# Shaping a minibinder against a COX assembly mitochondrial protein

Let us begin with the surface that the binder covered. On our target, a COX assembly mitochondrial protein from Saccharomycetaceae, it was mostly helical, with a short stretch of loop. It offered leucines, methionines and aromatic rings to pack against, interspersed with charged side chains.

Here is the target sequence: MSEGVERSTDASKHRTRLPLWALSPREEQKARSNLKDYTYEQCHDYVEAMANCAREHGIKVFPACDVQRQKMKDCLLFYQLDDKYLDHQRDLIILQKIEKLESQLNKKKEGSL

And here is the starting design, a minibinder of 73 residues: NRLARLKAAIRREAERLSEEERREVIAAIKIAESLMLETGASEEKIERFFESILSRLKSGRPVTFEEAIRMAL

Folding the sequences together gives this model.
């Protein structure tokens, strides 16, 4: 209801027709990109261990690094395949949209003086 | 056989790297491709991955292991 300062009849059809909690295709892509960043942050030690193992063993990376590869894979897929982590990133984008609109409303109230 | 041509072009461009840089790029590609195959990535996604690798090599900015894994996710 109170979506803030842009209640004027902005002619942008797809922006005015989407509820605040519905993500555009661009915002969905951003959520997936944020999930990849989050996944990498959570699994960084495993990725680094795999990279170091690959440098140490060279052409023998298979099978010498199979343990490190499996651990890295399991960690990465845990965060990428569980829908709750993607849904959390979607929620963060929705919250940012809400905060931005509230901030714009407050600025208009200040400027009306 | 577009994928085979991309891999051959990557091998050619990688010859300009130091041996250490080339080993890291090749290992990263092998691991990223394995990850994409295990997650059921489309043939189109796999081709775009190799196109990106080749583009980075041609521009003198080879991918790191971390970047290749991130691209494969």
């Amino acid at each position: 209801m109170s979506e803030g300062v842009e209640r004027s009849t902005d002619a942008s059809k797809h922006r005015t027709r989407l509820p605040l909690w519905a993500l555009s295709p661009r915002e969905e892509q951003k959520a997936r990109s944020n999930l990849k960043d989050y996944t990498y942050e959570q699994c960084h030690d495993y990725v680094e261990a795999m990279a170091n193992c690959a440098r140490e063993h060279g052409i023998k990376v298979f099978p010498a690094c199979d343990v490190q590869r499996q651990k890295m894979k399991d960690c990465l897929l845990f965060y990428q395949l569980d829908d709750k982590y993607l849904d959390h990133q979607r929620d963060l984008i929705i919250l940012q949209k809400i905060e931005k609109l509230e901030s714009q409303l407050n600025k208009k109230k200040e400027g009306s003086l | 056989n577009r994928l085979a041509r991309l891999k051959a072009a990557i091998r050619r461009e990688a010859e300009r790297l130091s041996e250490e840089e080339r080993r890291e790029v090749i290992a990263a590609i092998k691991i990223a491709e394995s990850l994409m195959l295990e997650t059921g990535a489309s043939e189109e996604k796999i081709e775009r991955f190799f196109e990106s690798i080749l583009s980075r090599l041609k521009s003198g900015r080879p991918v790191t292991f971390e970047e290749a894994i991130r691209m494969a996710l």

All the structures and binding effects we will discuss were computed, and none was measured.

At the outset, the binder relied mainly on helices 2 and 4. From helix 2, I31 lay against the target's M50, F62 and R69, while L35 and T39 met target L77. Binder E24 and E38 formed salt bridges with target R55 and K73, respectively. Helix 4 contributed F65, E66, I69 and R70, followed by L73 at the end of the chain. Each variant carried one substitution, made on the best design so far and compared with it.

## I69Y

Replacing I69 in binder helix 4 with tyrosine gave a variant that ranked worse. The isoleucine had rested on target M72. The tyrosine kept that contact and also reached target Y40 and V47, but the binder's F65 lost its hold on M72. The larger ring may have made its new contacts at a neighbor's expense.

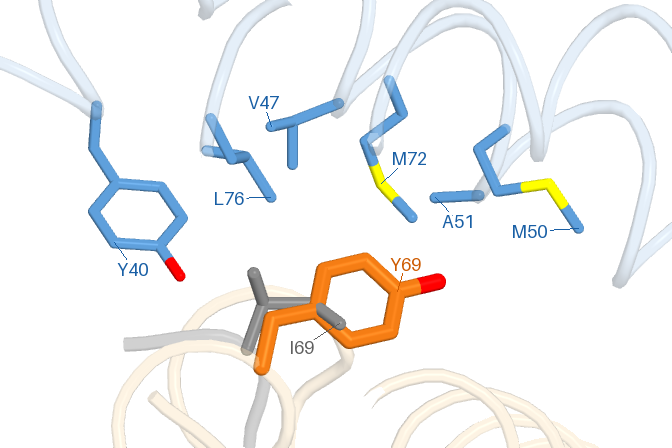
I69Y, with the old side chain in gray, the new one in orange, and target residues including Y40, V47 and M72 in blue. The close-ups each come from a single predicted structure, whose polar contacts are dashed; only those that persist from model to model count as bonds in the text.

## L35P

In binder helix 2, L35P came out behind in the prediction. Leucine had packed against target L77, whereas proline found no lasting partner. New contacts elsewhere, from binder I69 to target V47 and from binder R70 to target Y40, did not compensate. Proline lacks a backbone amide hydrogen, so it may also have strained the helix.

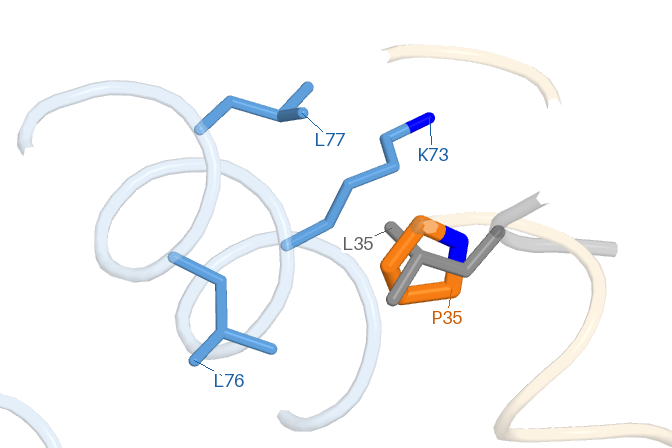
L35P beside target K73, L76 and L77.

## K58R

K58R, in binder helix 3, left the ranking about where it was. Neither lysine nor arginine made steady contact with the target, which probably explains why this conservative exchange mattered little. Binder L35 did lose its contact with target L77, without evident cost.

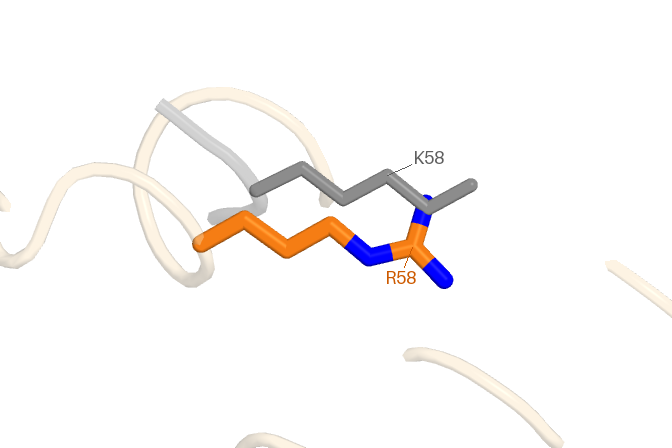
K58R, with no target residue near enough to be drawn.

## L73K

At the binder's C-terminus, the predicted effect of L73K was strongly negative. The leucine had nestled among target K36, L76 and Q80. With lysine there, the calculation could not place the binder reliably, so we have no new contacts to inspect. A plausible reading is that this site accommodated a nonpolar side chain much more readily than a charge.

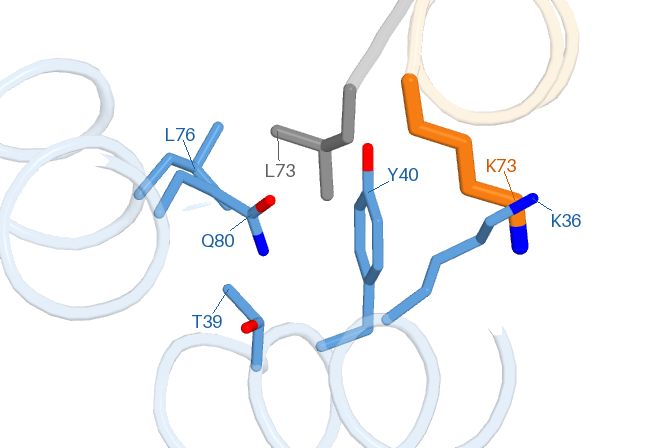
L73K among target K36, T39, Y40, L76 and Q80.

## F65K

Putting lysine in place of F65, in binder helix 4, was heavily disfavored by the calculation. The phenylalanine had covered a hydrophobic patch formed by target M50, A51 and M72, and the variant yielded no trustworthy bound arrangement. Burying a charge means stripping away its water, and this patch presumably offered little in return.

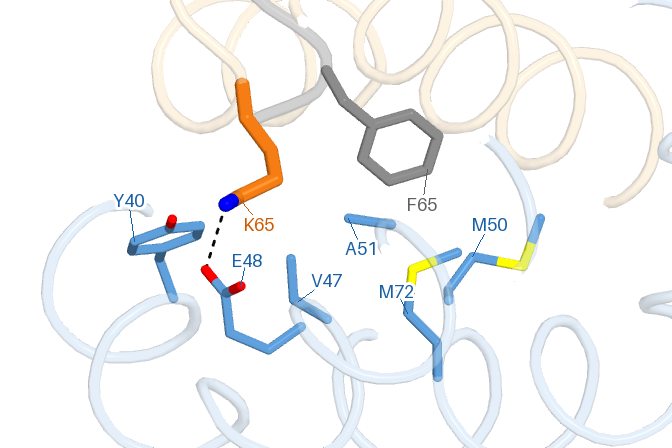
F65K and nearby target residues, including M50, A51 and M72.

## E66R

With E66R, a charge reversal in binder helix 4, the modelled interface deteriorated. Like the glutamate, the arginine leaned on target Y40, and it added a salt bridge to target E48. These contacts do not explain the decline, but they remind us that an extra salt bridge need not be a net gain.

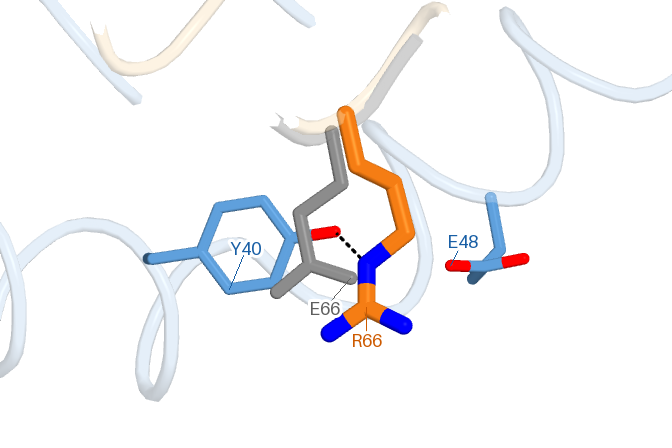
E66R with target Y40 and E48.

## E66P

Proline at the same binder position, E66P, came out roughly level. It preserved the contact with target Y40 and added one with target A51. Why was proline tolerated here, given L35P? Position 66 lay near the start of its helix, where proline generally fits more easily. With no clear gain, the substitution was not kept.

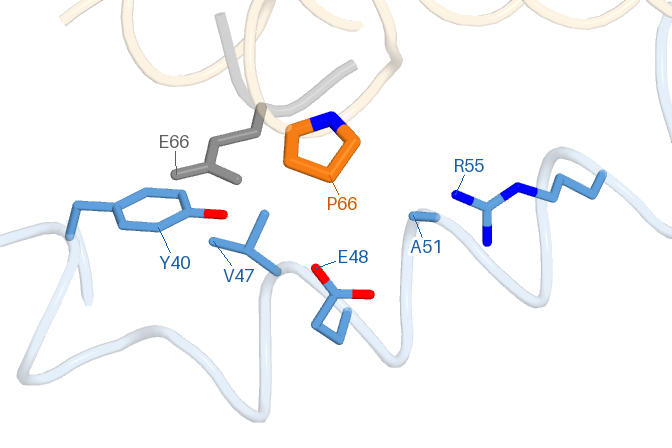
E66P near target residues including Y40 and A51.

## E66L

The leucine variant, E66L, ranked worse than the starting design, which was still the best so far. The side chain gave up target Y40 and settled against target V47 and A51. Losing Y40 may have contributed, but arginine had kept that contact and also fallen behind, so it cannot be the whole story.

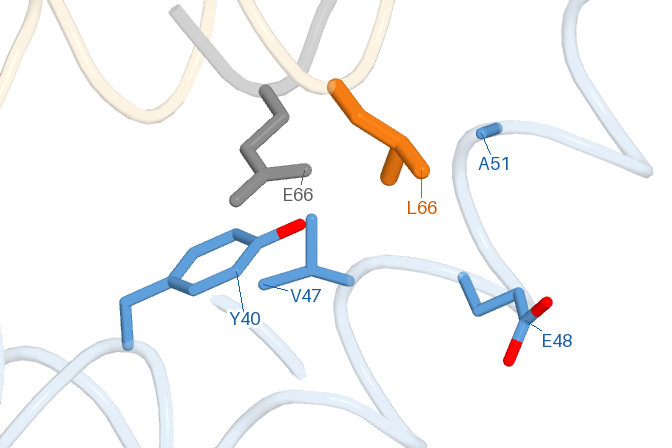
E66L facing target Y40, V47, E48 and A51.

## T39L

Back in binder helix 2, T39L came out far ahead in the prediction. Threonine had touched only target L77, while leucine spanned L77, Q80 and L81. A longer, nonpolar side chain probably covered these target leucines more fully. Binder I69 also gained contact with target V47, and binder R70 with target Y40. This variant became the best design so far.

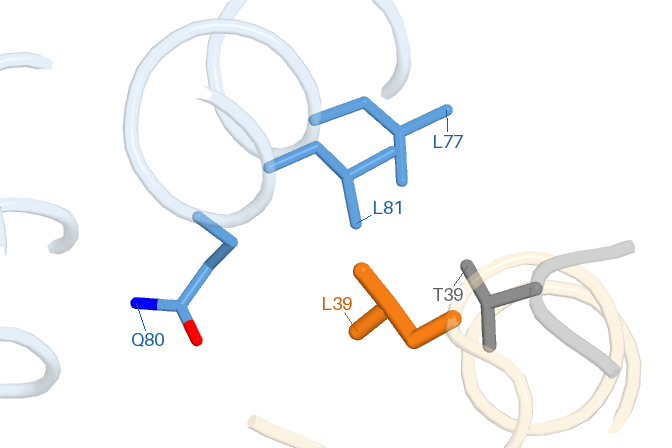
T39L alongside target L77, Q80 and L81.

## R23N

On top of T39L, the predicted effect of R23N in binder helix 2 was positive. Both arginine and asparagine lay against G58 in the target's loop, so the local contacts offered no clear reason. Farther away, binder L73 picked up target Y40, perhaps reflecting a small shift in how the binder sat. R23N was carried forward.

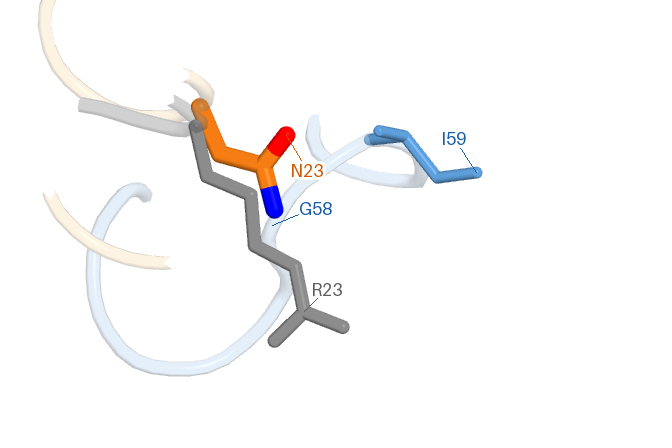
R23N next to target G58 and I59.

## R70Y

With R70Y, in binder helix 4, the modelled interface improved. Arginine had formed a salt bridge with target D37 and rested on target Y40. Tyrosine kept Y40, hydrogen-bonded to D37, and added both packing and a backbone hydrogen bond with target K36. The ring probably suited the aromatic neighbor and the long hydrocarbon stem of that lysine. R70Y joined T39L+R23N in the best design so far.

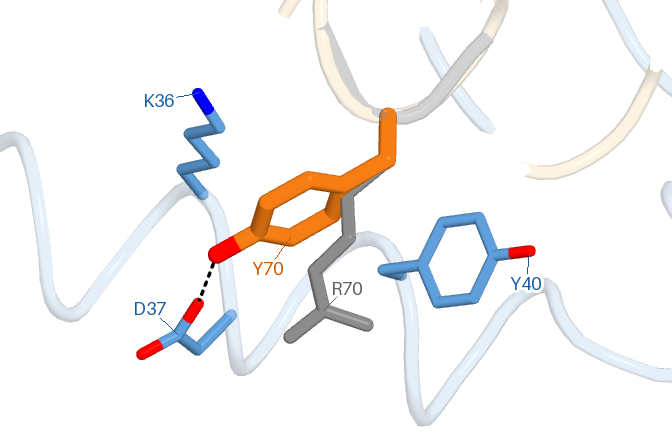
R70Y with target K36, D37 and Y40.

## S34R

The calculation neither favored nor disfavored S34R in binder helix 2. Serine had only grazed target K73, and arginine, for all its length, found no stable partner. There was apparently little to lose and nothing gained, so the serine stayed.

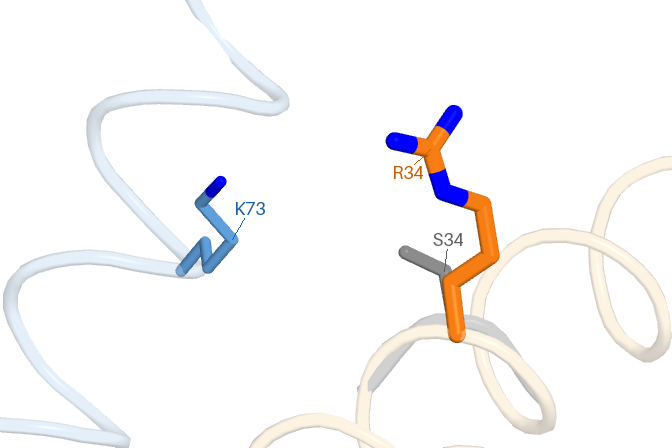
S34R near target K73.

## E38Q

E38Q, also in binder helix 2, ranked about the same. Glutamate had packed against target K73 and L77 and formed a salt bridge with the lysine. Glutamine retained L77 and hydrogen-bonded to target K73, as binder S34 now did too. Those hydrogen bonds may have offset the lost charge pairing. The design kept E38.

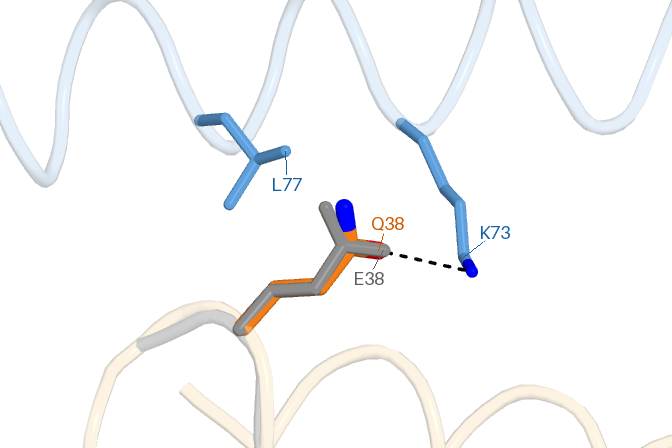
E38Q beside target K73 and L77.

## L73Q

Changing the binder's terminal residue to glutamine, L73Q, put the variant far behind in the prediction. By now the leucine lay against target K36, T39, Y40 and L76. Glutamine held on to target K36 and T39 and hydrogen-bonded to target Q80, but lost Y40 and L76. Together with L73K, this suggested that the site needed hydrophobic packing, since even an uncharged polar replacement was costly.

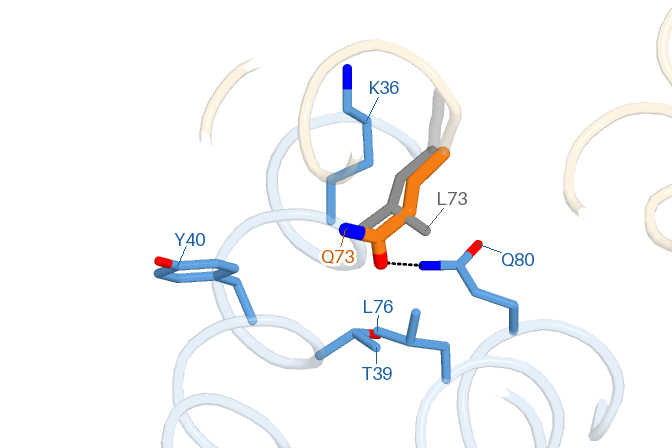
L73Q among target K36, T39, Y40, L76 and Q80.

## Y70F

Removing the hydroxyl from binder Y70, through Y70F, had an essentially neutral predicted effect. The hydrogen bond to target D37 disappeared, while the packing on target K36 and Y40 and the backbone hydrogen bond to K36 remained. We can infer that the ring, more than the hydroxyl, had supplied the benefit of R70Y. Tyrosine was retained.

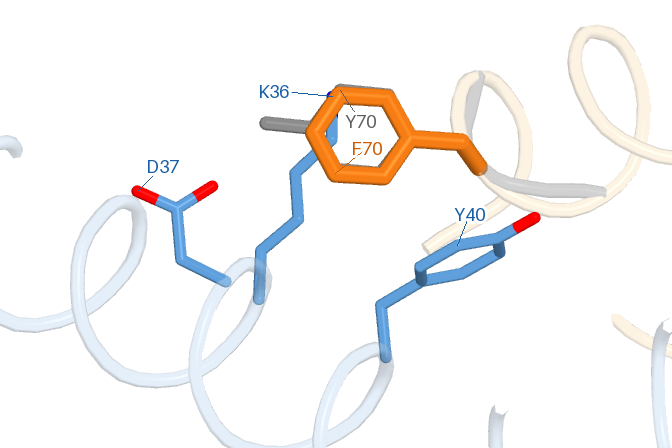
Y70F with target K36, D37 and Y40.

## E66L on the T39L+R23N+R70Y background

Made on this updated design, E66L ranked far worse. Notice that the glutamate's role in binder helix 4 had changed: it now packed against target V47 and A51 and formed a salt bridge with target R55. Leucine lost that bridge and only skimmed target Y40, V47 and A51. A new hydrogen bond from binder S34 to target K73 did not make up the difference. The penalty was probably larger than before because the glutamate now had more to lose.

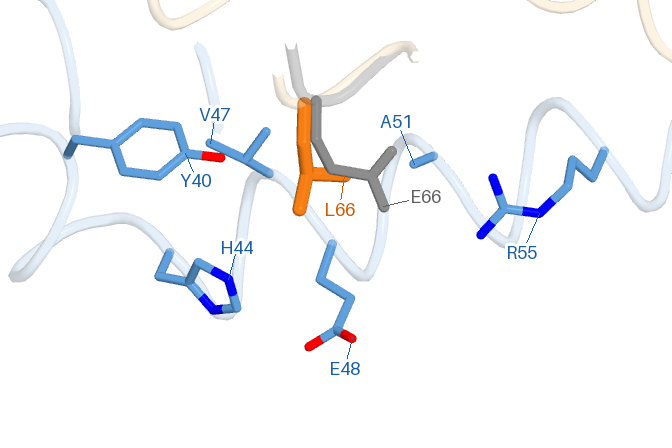
E66L and surrounding target residues, including Y40, V47, A51 and R55.

## T39L+R23N+R70Y and what the target wanted

The best design overall combined T39L+R23N+R70Y, and it came out far ahead of the starting design in the prediction, with a confidently modelled interface.

Here is its sequence: NRLARLKAAIRREAERLSEEERNEVIAAIKIAESLMLELGASEEKIERFFESILSRLKSGRPVTFEEAIYMAL

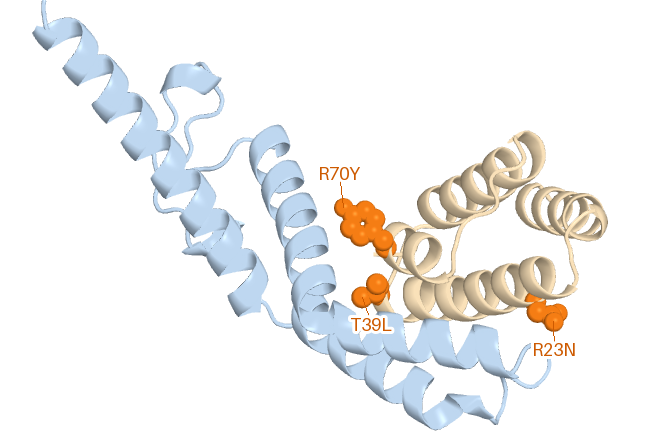
The whole final complex, with the target in pale blue, the binder in pale orange, and the side chains changed by T39L+R23N+R70Y as orange spheres.

So what should we take away? Above all, the predictions favored nonpolar side chains on the target's hydrophobic patches. From binder helix 2, L35 and L39 covered the region around target L76, L77 and L81, while I31, which was never varied, met target F62 and R69. From the binder's C-terminal end, F65 covered target M50, A51 and M72, I69 met V47 and M72, and L73 reached Y40 and L76. Size had to match the site: isoleucine outranked tyrosine at binder position 69, whereas position 70 did best with an aromatic ring against target K36 and Y40.

Among the binder's polar positions, the calculation preferred asparagine to arginine at 23 and accepted either glutamate or glutamine at 38. Nothing tried at 66 surpassed glutamate, which ultimately joined binder E24 in pairing with target R55.

As for what to avoid in a binder, the predictions argued against lysine at 65, lysine or glutamine at 73, proline at 35, and leucine or arginine at 66. They favored keeping the existing hydrophobic contacts intact and extending them with a leucine at 39 and an aromatic ring at 70.